# Reading substitutions in a minibinder for an NlpE-like protein

Target, an NlpE-like protein from Flavobacteriaceae: MKSKNIIQIVMVAFFMLTLSSFKNIQNAKTITAVFDGAEDYGYNFIFTNDDEDERTITFQNINNDVLKSFDLNSDALIGTKMKVTYTTEILVEEDEDGFEIETEASTITKLEKVK

Starting minibinder, 94 residues: QPHATRAERRFNQLMADLVMTQQHLRELQQELQQAQQQQQQSQQQQQEIRHLQGRIRRQQRRIERLQNEINQTYTEEERERWGRKFRAYLARRQ

Predicted structure:
């Protein structure tokens, strides 16, 4: 069941890579967050919002040149505070009856250690 | 063509993250149980068990953060309305 997890297929950027949502990549965003490990579904980060609530954000993809500089696939960087630059694409799944669900998938395009 | 608002897309993302994280946690717990039952007390096996335990703790905290964000960001009406749609989506994928 692990390799065929239906939910993971919806959240994985595989459909995003085969479909045309690339027009939104010009709107890169930057946040400061702490790396919280990688799983097979993506790269997890934690940030604190203005109300001091800890929130999570997961990036499904990462540019290869960034991964060469910061090996997020190991545990070594867990707990490291980083400035994360990323883009977000809309994932649309629609069936034959016109039922539609829209989610988002994000790609890390730049990482910098902070302090 | 996107038709949902940014708020609904964010809700769908949080729900998908929550459900996937819950399933992933169950898988890690099964893997940990198997590792504890089958493996002897070598240092390498103990490192794997500690690694799995760390991943499990992080997934449990991630579930809590996702649940908190959903409850704090959306009204009960939005959670009911968009939750029904999201559950219908999950059912259609089976």
């Amino acid at each position: 069941m692990k390799s065929k997890n239906i939910i993971q297929i919806v959240m994985v950027a595989f459909f995003m890579l085969t479909l045309s949502s690339f027009k939104n990549i010009q709107n890169a965003k930057t946040i400061t967050a702490v790396f919280d490990g990688a799983e097979d579904y993506g790269y997890n980060f934690i940030f604190t919002n203005d109300d001091e609530d800890e929130r999570t954000i997961t990036f499904q993809n990462i540019n290869n040149d960034v991964l060469k500089s910061f090996d997020l696939n190991s545990d070594a960087l867990i707990g490291t505070k980083m400035k994360v630059t990323y883009t977000t694409e809309i994932l649309v799944e629609e069936d034959e009856d016109g039922f539609e669900i829209e989610t988002e998938a994000s790609t890390i395009t730049k990482l910098e250690k902070v302090k | 063509q996107p038709h949902a608002t940014r708020a609904e897309r964010r809700f769908n993302q949080l729900m998908a993250d929550l459900v996937m994280t819950q399933q992933h946690l169950r898988e890690l717990q099964q893997e940990l149980q198997q590792a504890q039952q089958q493996q002897q007390q070598s240092q390498q096996q103990q490192q794997e068990i500690r690694h799995l335990q760390g991943r499990i703790r992080r997934q449990q905290r991630r579930i809590e953060r996702l649940q908190n964000e959903i409850n704090q960001t959306y009204t009960e009406e939005e959670r009911e309305r968009w939750g029904r749609k999201f559950r219908a989506y999950l059912a259609r994928r089976q």

The site is largely an acidic strand surface. The binder's helix 2 lies against target Asp36, Glu39, Tyr41 and Arg55, helix 1 reaches Tyr41 and Ile101 to Glu104, and helix 3 meets Asp95, Asp97 and Phe99. Structures here are predicted, and every effect comes from a computed assessment of the interface, not a measurement.

Each candidate is built from and compared with the reference, the best design so far. Substitutions always name binder residues.

## Candidate 1

Problem: Glu69 in helix 2 rests against target Arg55. What does Glu69Ser do?

Solution: The candidate is expected to be a much weaker binder. Ser69 has no steady contact, and the binder docks differently. A long acidic side chain probably suits the neighbouring arginine.

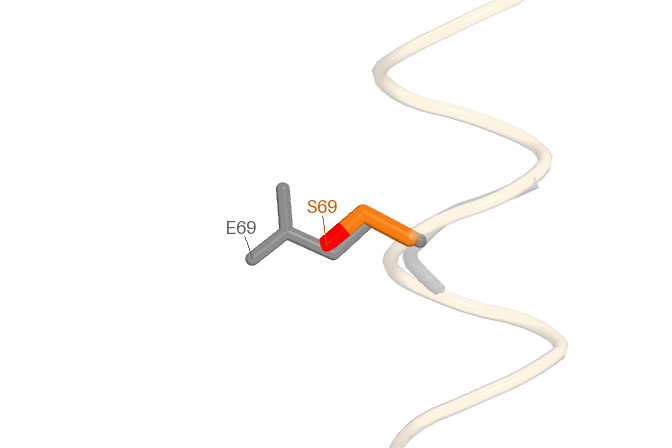
Glu69Ser with the binders overlaid, old side chain gray and new orange; target residues, blue in close-ups, are too distant to appear. Throughout, dashed lines are the polar contacts of just the one model drawn; the description keeps to bonds found in a majority of the models.

## Candidate 2

Problem: Asp17 in helix 1 has no steady target contact. How does Asp17Met fare?

Solution: A stronger binder is expected, and it becomes the reference. Met17 packs against target Tyr41 and Thr58, while binder Arg62 gains a salt bridge to Asp36 and Gln59 releases Glu39. Replacing a charge with nonpolar packing plausibly helps.

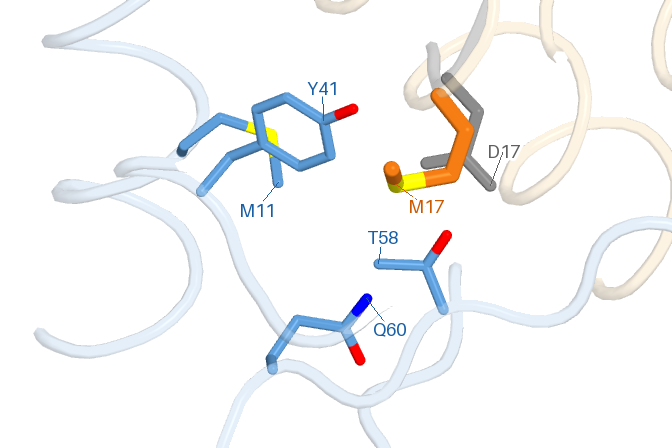
Asp17Met with target Met11, Tyr41, Thr58 and Gln60.

## Candidate 3

Problem: In helix 1, Asn12 touches target Ile101 and hydrogen-bonds to Glu102's backbone; Gln23 has no steady partner. What follows from Asn12Val/Gln23Ser?

Solution: Predicted binding is about unchanged. Val12 packs on target Phe99 and Ser23 grazes target Ser3, so new packing may offset the lost bond.

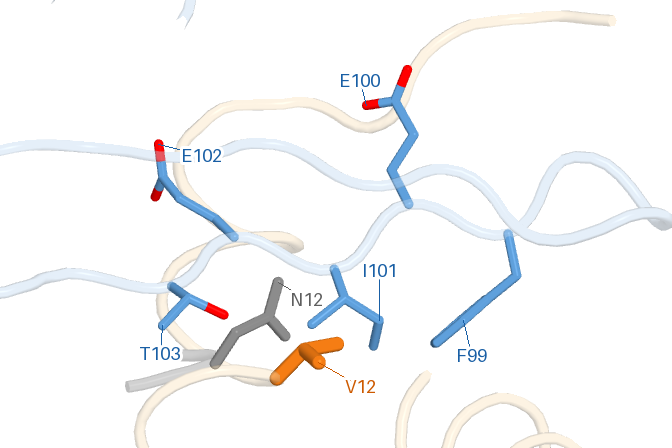
Asn12Val beside target Phe99 to Thr103.

## Candidate 4

Problem: Arg92 in helix 3 forms salt bridges with target Asp95 and Asp97 and touches Phe99. What about Arg92Ala?

Solution: The candidate is expected to bind about as well. Ala92 keeps none of these contacts, and binder Tyr89 also leaves Phe99. Salt bridges to this edge of the site may add little.

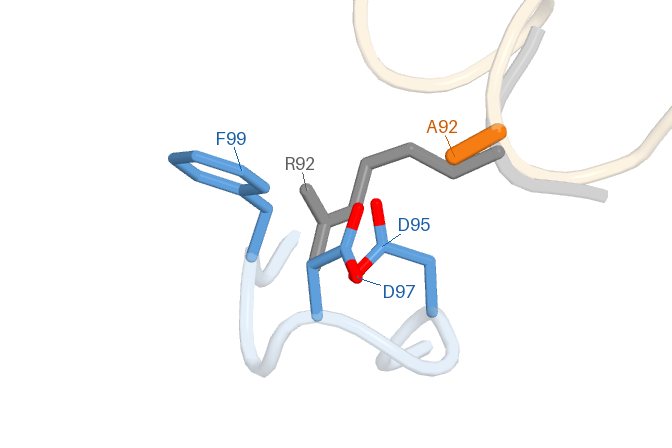
Arg92Ala with target Asp95, Asp97 and Phe99.

## Candidate 5

Problem: Arg62 in helix 2 bonds to target Asp36's side chain and backbone and touches Asn44 and Thr56; Arg92 meets Asp95, Asp97 and Phe99. What does Arg62Gly/Arg92Ala do?

Solution: This is expected to be a weaker binder. The pose shifts, Gly62 only brushes Thr56, and Ala92 has no steady partner. Since Arg92Ala alone is neutral, the likely cause is Arg62Gly, which removes a salt bridge and may loosen the helix.

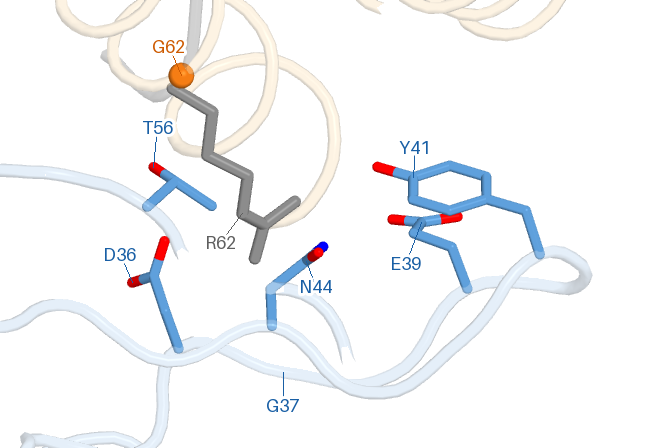
Arg62Gly with target Asp36, Tyr41, Asn44 and Thr56.

## Candidate 6

Problem: Ala4, in the N-terminal loop, touches target Glu102 and bonds to it through its own backbone. How does Ala4His compare?

Solution: Expected strength stays about level. His4 keeps that bond and adds hydrogen bonds to the backbone of target Glu100 and Glu102. Extra contacts from a flexible terminus may be worth little.

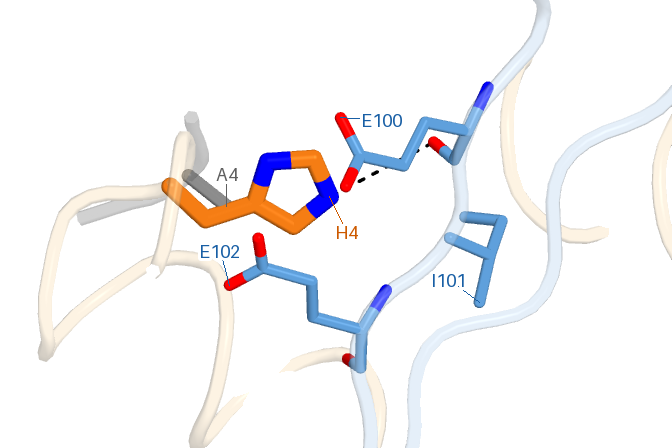
Ala4His with target Glu100, Ile101 and Glu102.

## Candidate 7

Problem: Binder Arg55 in helix 2 forms a salt bridge with target Glu39. What happens with Arg55Tyr?

Solution: A weaker binder is expected. Tyr55 packs on and hydrogen-bonds to Glu39, but a neutral ring probably cannot replace the charge pairing. Binder His24 also loses its packing on Glu39 and Tyr41.

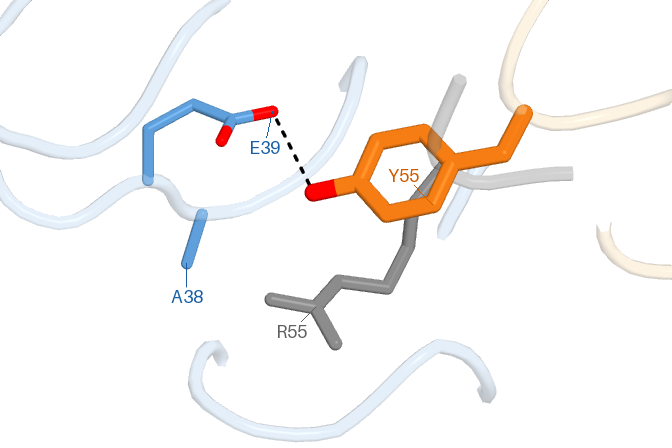
Arg55Tyr with target Ala38 and Glu39.

## Candidate 8

Problem: Arg9 in helix 1 touches target Ile90 and forms a salt bridge with Glu102. What does Arg9Glu do?

Solution: The substitution is expected to give a weaker binder. Glu9 sits close to target Glu100 and Glu102, so repulsion likely replaces attraction.

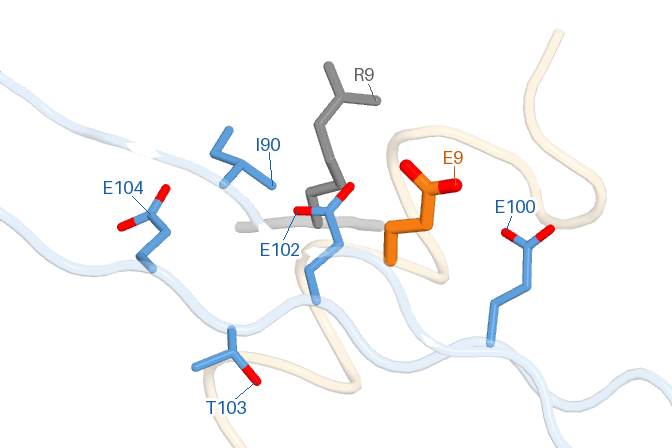
Arg9Glu with target Ile90, Glu100 and Glu102.

## Candidate 9

Problem: Ala88 in helix 3 lies against target Phe99. How does Ala88Gln fare?

Solution: Little change in binding is expected. Gln88 packs on the same ring, suggesting that either size fits.

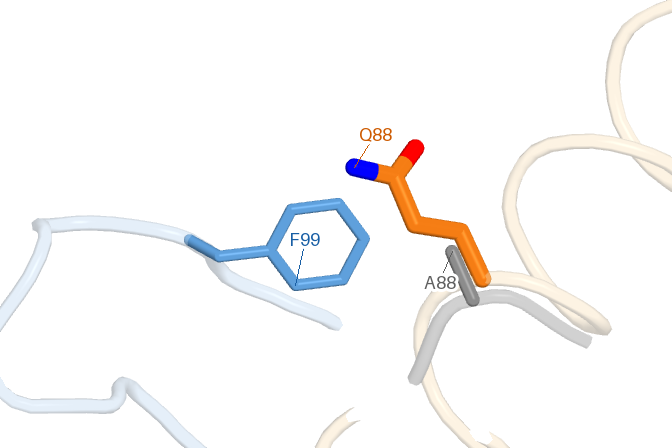
Ala88Gln with target Phe99.

## Candidate 10

Problem: Binder Gln43 in helix 2 makes no steady target contact. What follows from Gln43Glu?

Solution: The candidate is expected to be a stronger binder and becomes the reference, retaining Met17. Glu43 has no steady contact either. Binder Gln13 now touches target Glu102, but the contacts do not clearly explain the gain.

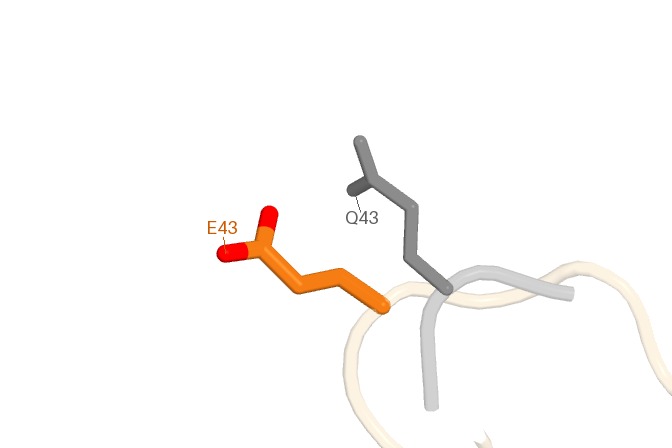
Gln43Glu, with no target residue near enough to draw.

## Candidate 11

Problem: Arg58 in helix 2 hydrogen-bonds to target Asp36's backbone and packs on Asp36 and Ile78. What about Arg58Asn?

Solution: A much weaker binder is expected. Asn58 keeps the backbone bond but loses the packing, and binder Arg62 loses its bonds to Asp36. Arginine's length and charge probably hold this region together.

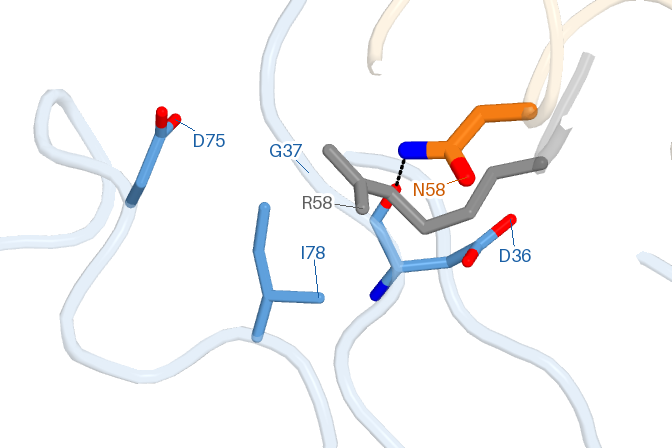
Arg58Asn with target Asp36, Asp75 and Ile78.

## Candidate 12

Problem: In helix 2, Gln59 touches and hydrogen-bonds to target Tyr41, and Glu69 rests on target Arg55. What does Gln59Tyr/Glu69Ala do?

Solution: The pair is expected to make a much weaker binder. No reliable docking emerges, so new contacts cannot be read. Candidate 1 makes Glu69's loss a suspect, though Tyr59 may contribute.

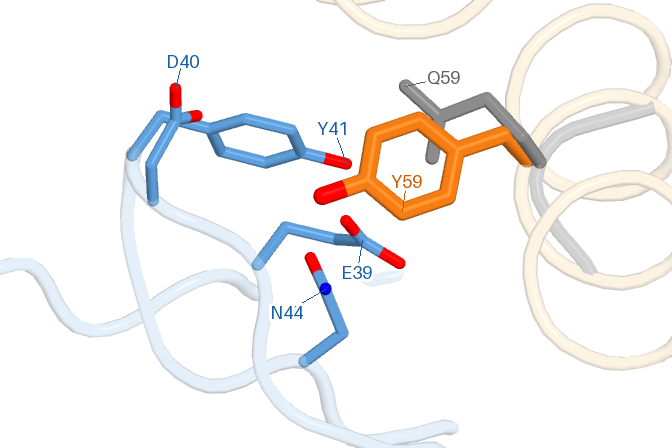
Gln59Tyr, overlaid on the reference pose, with target Glu39, Tyr41 and Asn44.

## Candidate 13

Problem: Arg65 in helix 2 forms a salt bridge with target Asp36, bonds to Thr56 and touches Ile46, Glu54 and Arg55, which Glu69 also touches. How does Arg65Lys/Glu69Val compare?

Solution: Binding is expected to be much weaker, and the binder's placement is uncertain. Lysine keeps the charge without arginine's broad bonding group, while valine drops the acid. Either could be responsible.

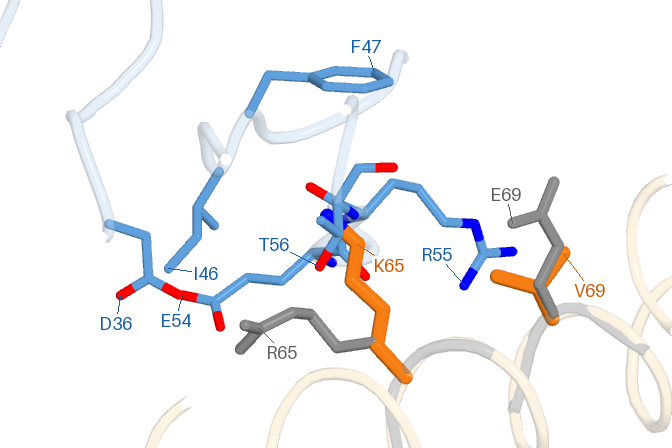
Arg65Lys/Glu69Val, overlaid on the reference pose, with target Asp36, Ile46, Arg55 and Thr56.

## Candidate 14

Problem: Arg10 in helix 1 grazes target Glu104, while Arg58 engages Asp36 and Ile78. What happens with Arg10Thr/Arg58Asn?

Solution: This candidate is expected to be a much weaker binder. In a shifted pose, Thr10 still grazes Glu104 and Asn58 hardly reaches Asp36. Arg58Asn alone causes a large loss, so it probably accounts for this one.

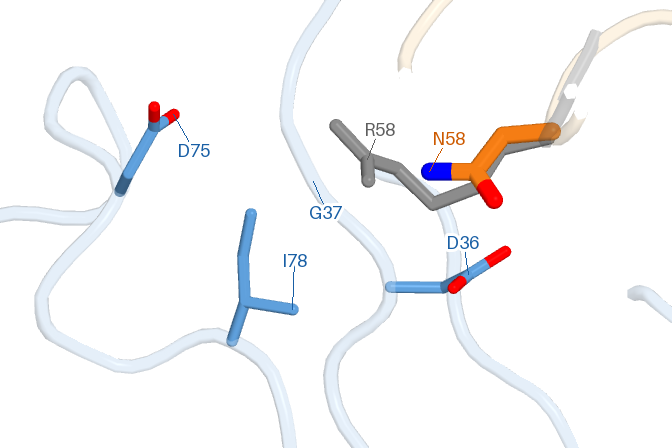
Arg58Asn with target Asp36, Gly37, Asp75 and Ile78.

## Candidate 15

Problem: Asn12 now touches target Phe99 and Ile101 and bonds to Glu100's backbone; Gln59 engages Tyr41. What does Asn12His/Gln59His do?

Solution: The result is expected to be a stronger binder and becomes the reference. The pose shifts, with His12 on Ile101. His59 keeps the Tyr41 packing and hydrogen bond and also touches Glu39. Compact polar rings may fit well, but neither substitution can be credited alone.

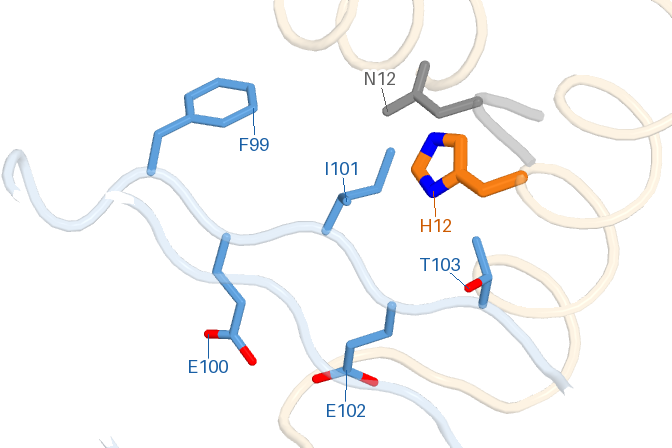
Asn12His beside target Phe99 to Thr103.

## Candidate 16

Problem: Binder Arg55 pairs with target Glu39, and Arg58 engages Asp36 and Ile78. How does Arg55Ile/Arg58Tyr fare?

Solution: A much weaker binder is expected. It docks differently, with Ile55 on target Leu67 and Lys68, and Tyr58 on target Tyr43, Leu67 and Asn73. Losing two positive charges probably unseats helix 2 from its acidic patch.

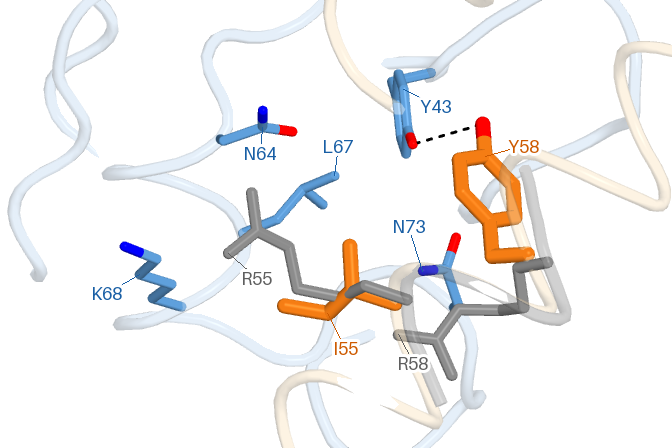
Arg55Ile/Arg58Tyr, with the old binder overlaid on the new pose, near target Tyr43, Leu67, Lys68 and Asn73.

## Candidate 17

Problem: Glu69 still rests against target Arg55. What does Glu69Ala do alone?

Solution: The candidate is expected to be a much weaker binder, with no dependable pose. As with serine, a short neutral side chain apparently cannot replace glutamate. This could also explain candidate 12.

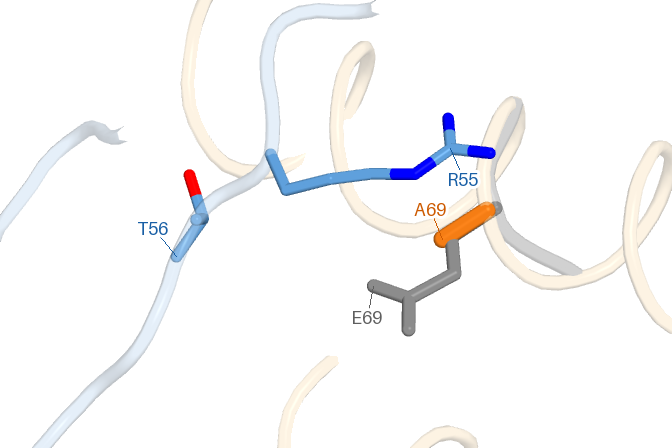
Glu69Ala, overlaid on the reference pose, with target Arg55 and Thr56.

## The best design

Candidate 15, carrying Asn12His/Asp17Met/Gln43Glu/Gln59His, is the best overall. It has a confidently modelled interface and is expected to be a much stronger binder than the starting design.

Final sequence: QPHATRAERRFHQLMAMLVMTQQHLRELQQELQQAQQQQQQSEQQQQEIRHLQGRIRRHQRRIERLQNEINQTYTEEERERWGRKFRAYLARRQ

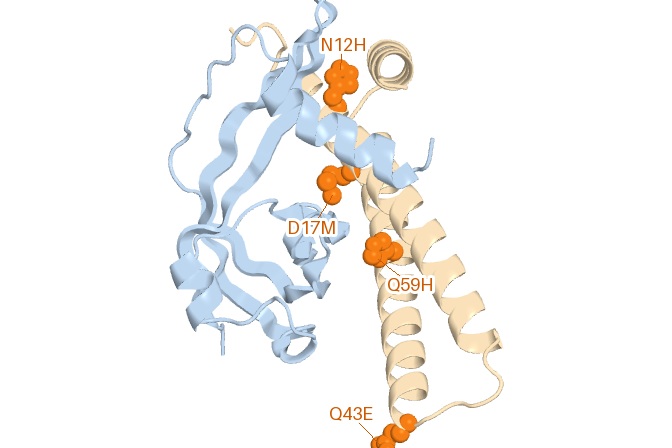
The final complex, target pale blue and binder pale orange, with side chains that differ from the start as orange spheres.

## What this target wants

The predictions favor an interface carried by helix 2: binder arginines at 55, 58 and 62 facing target Glu39 and Asp36, and glutamate at 69 against target Arg55. Arg65 contacts this region extensively, although it is never changed alone.

In helix 1, they favor arginine at 9 beside target Glu102 and nonpolar methionine at 17 against Tyr41 and Thr58. Histidines at 12 and 59 are favored as a pair, and Glu43 helps for unclear reasons. Positions 4, 88 and 92 tolerate the substitutions tried.

The predictions argue against shortening or neutralizing Glu69, replacing the central arginines with neutral residues, even hydrogen-bonding ones, and placing an acid at position 9 beside the target's glutamates.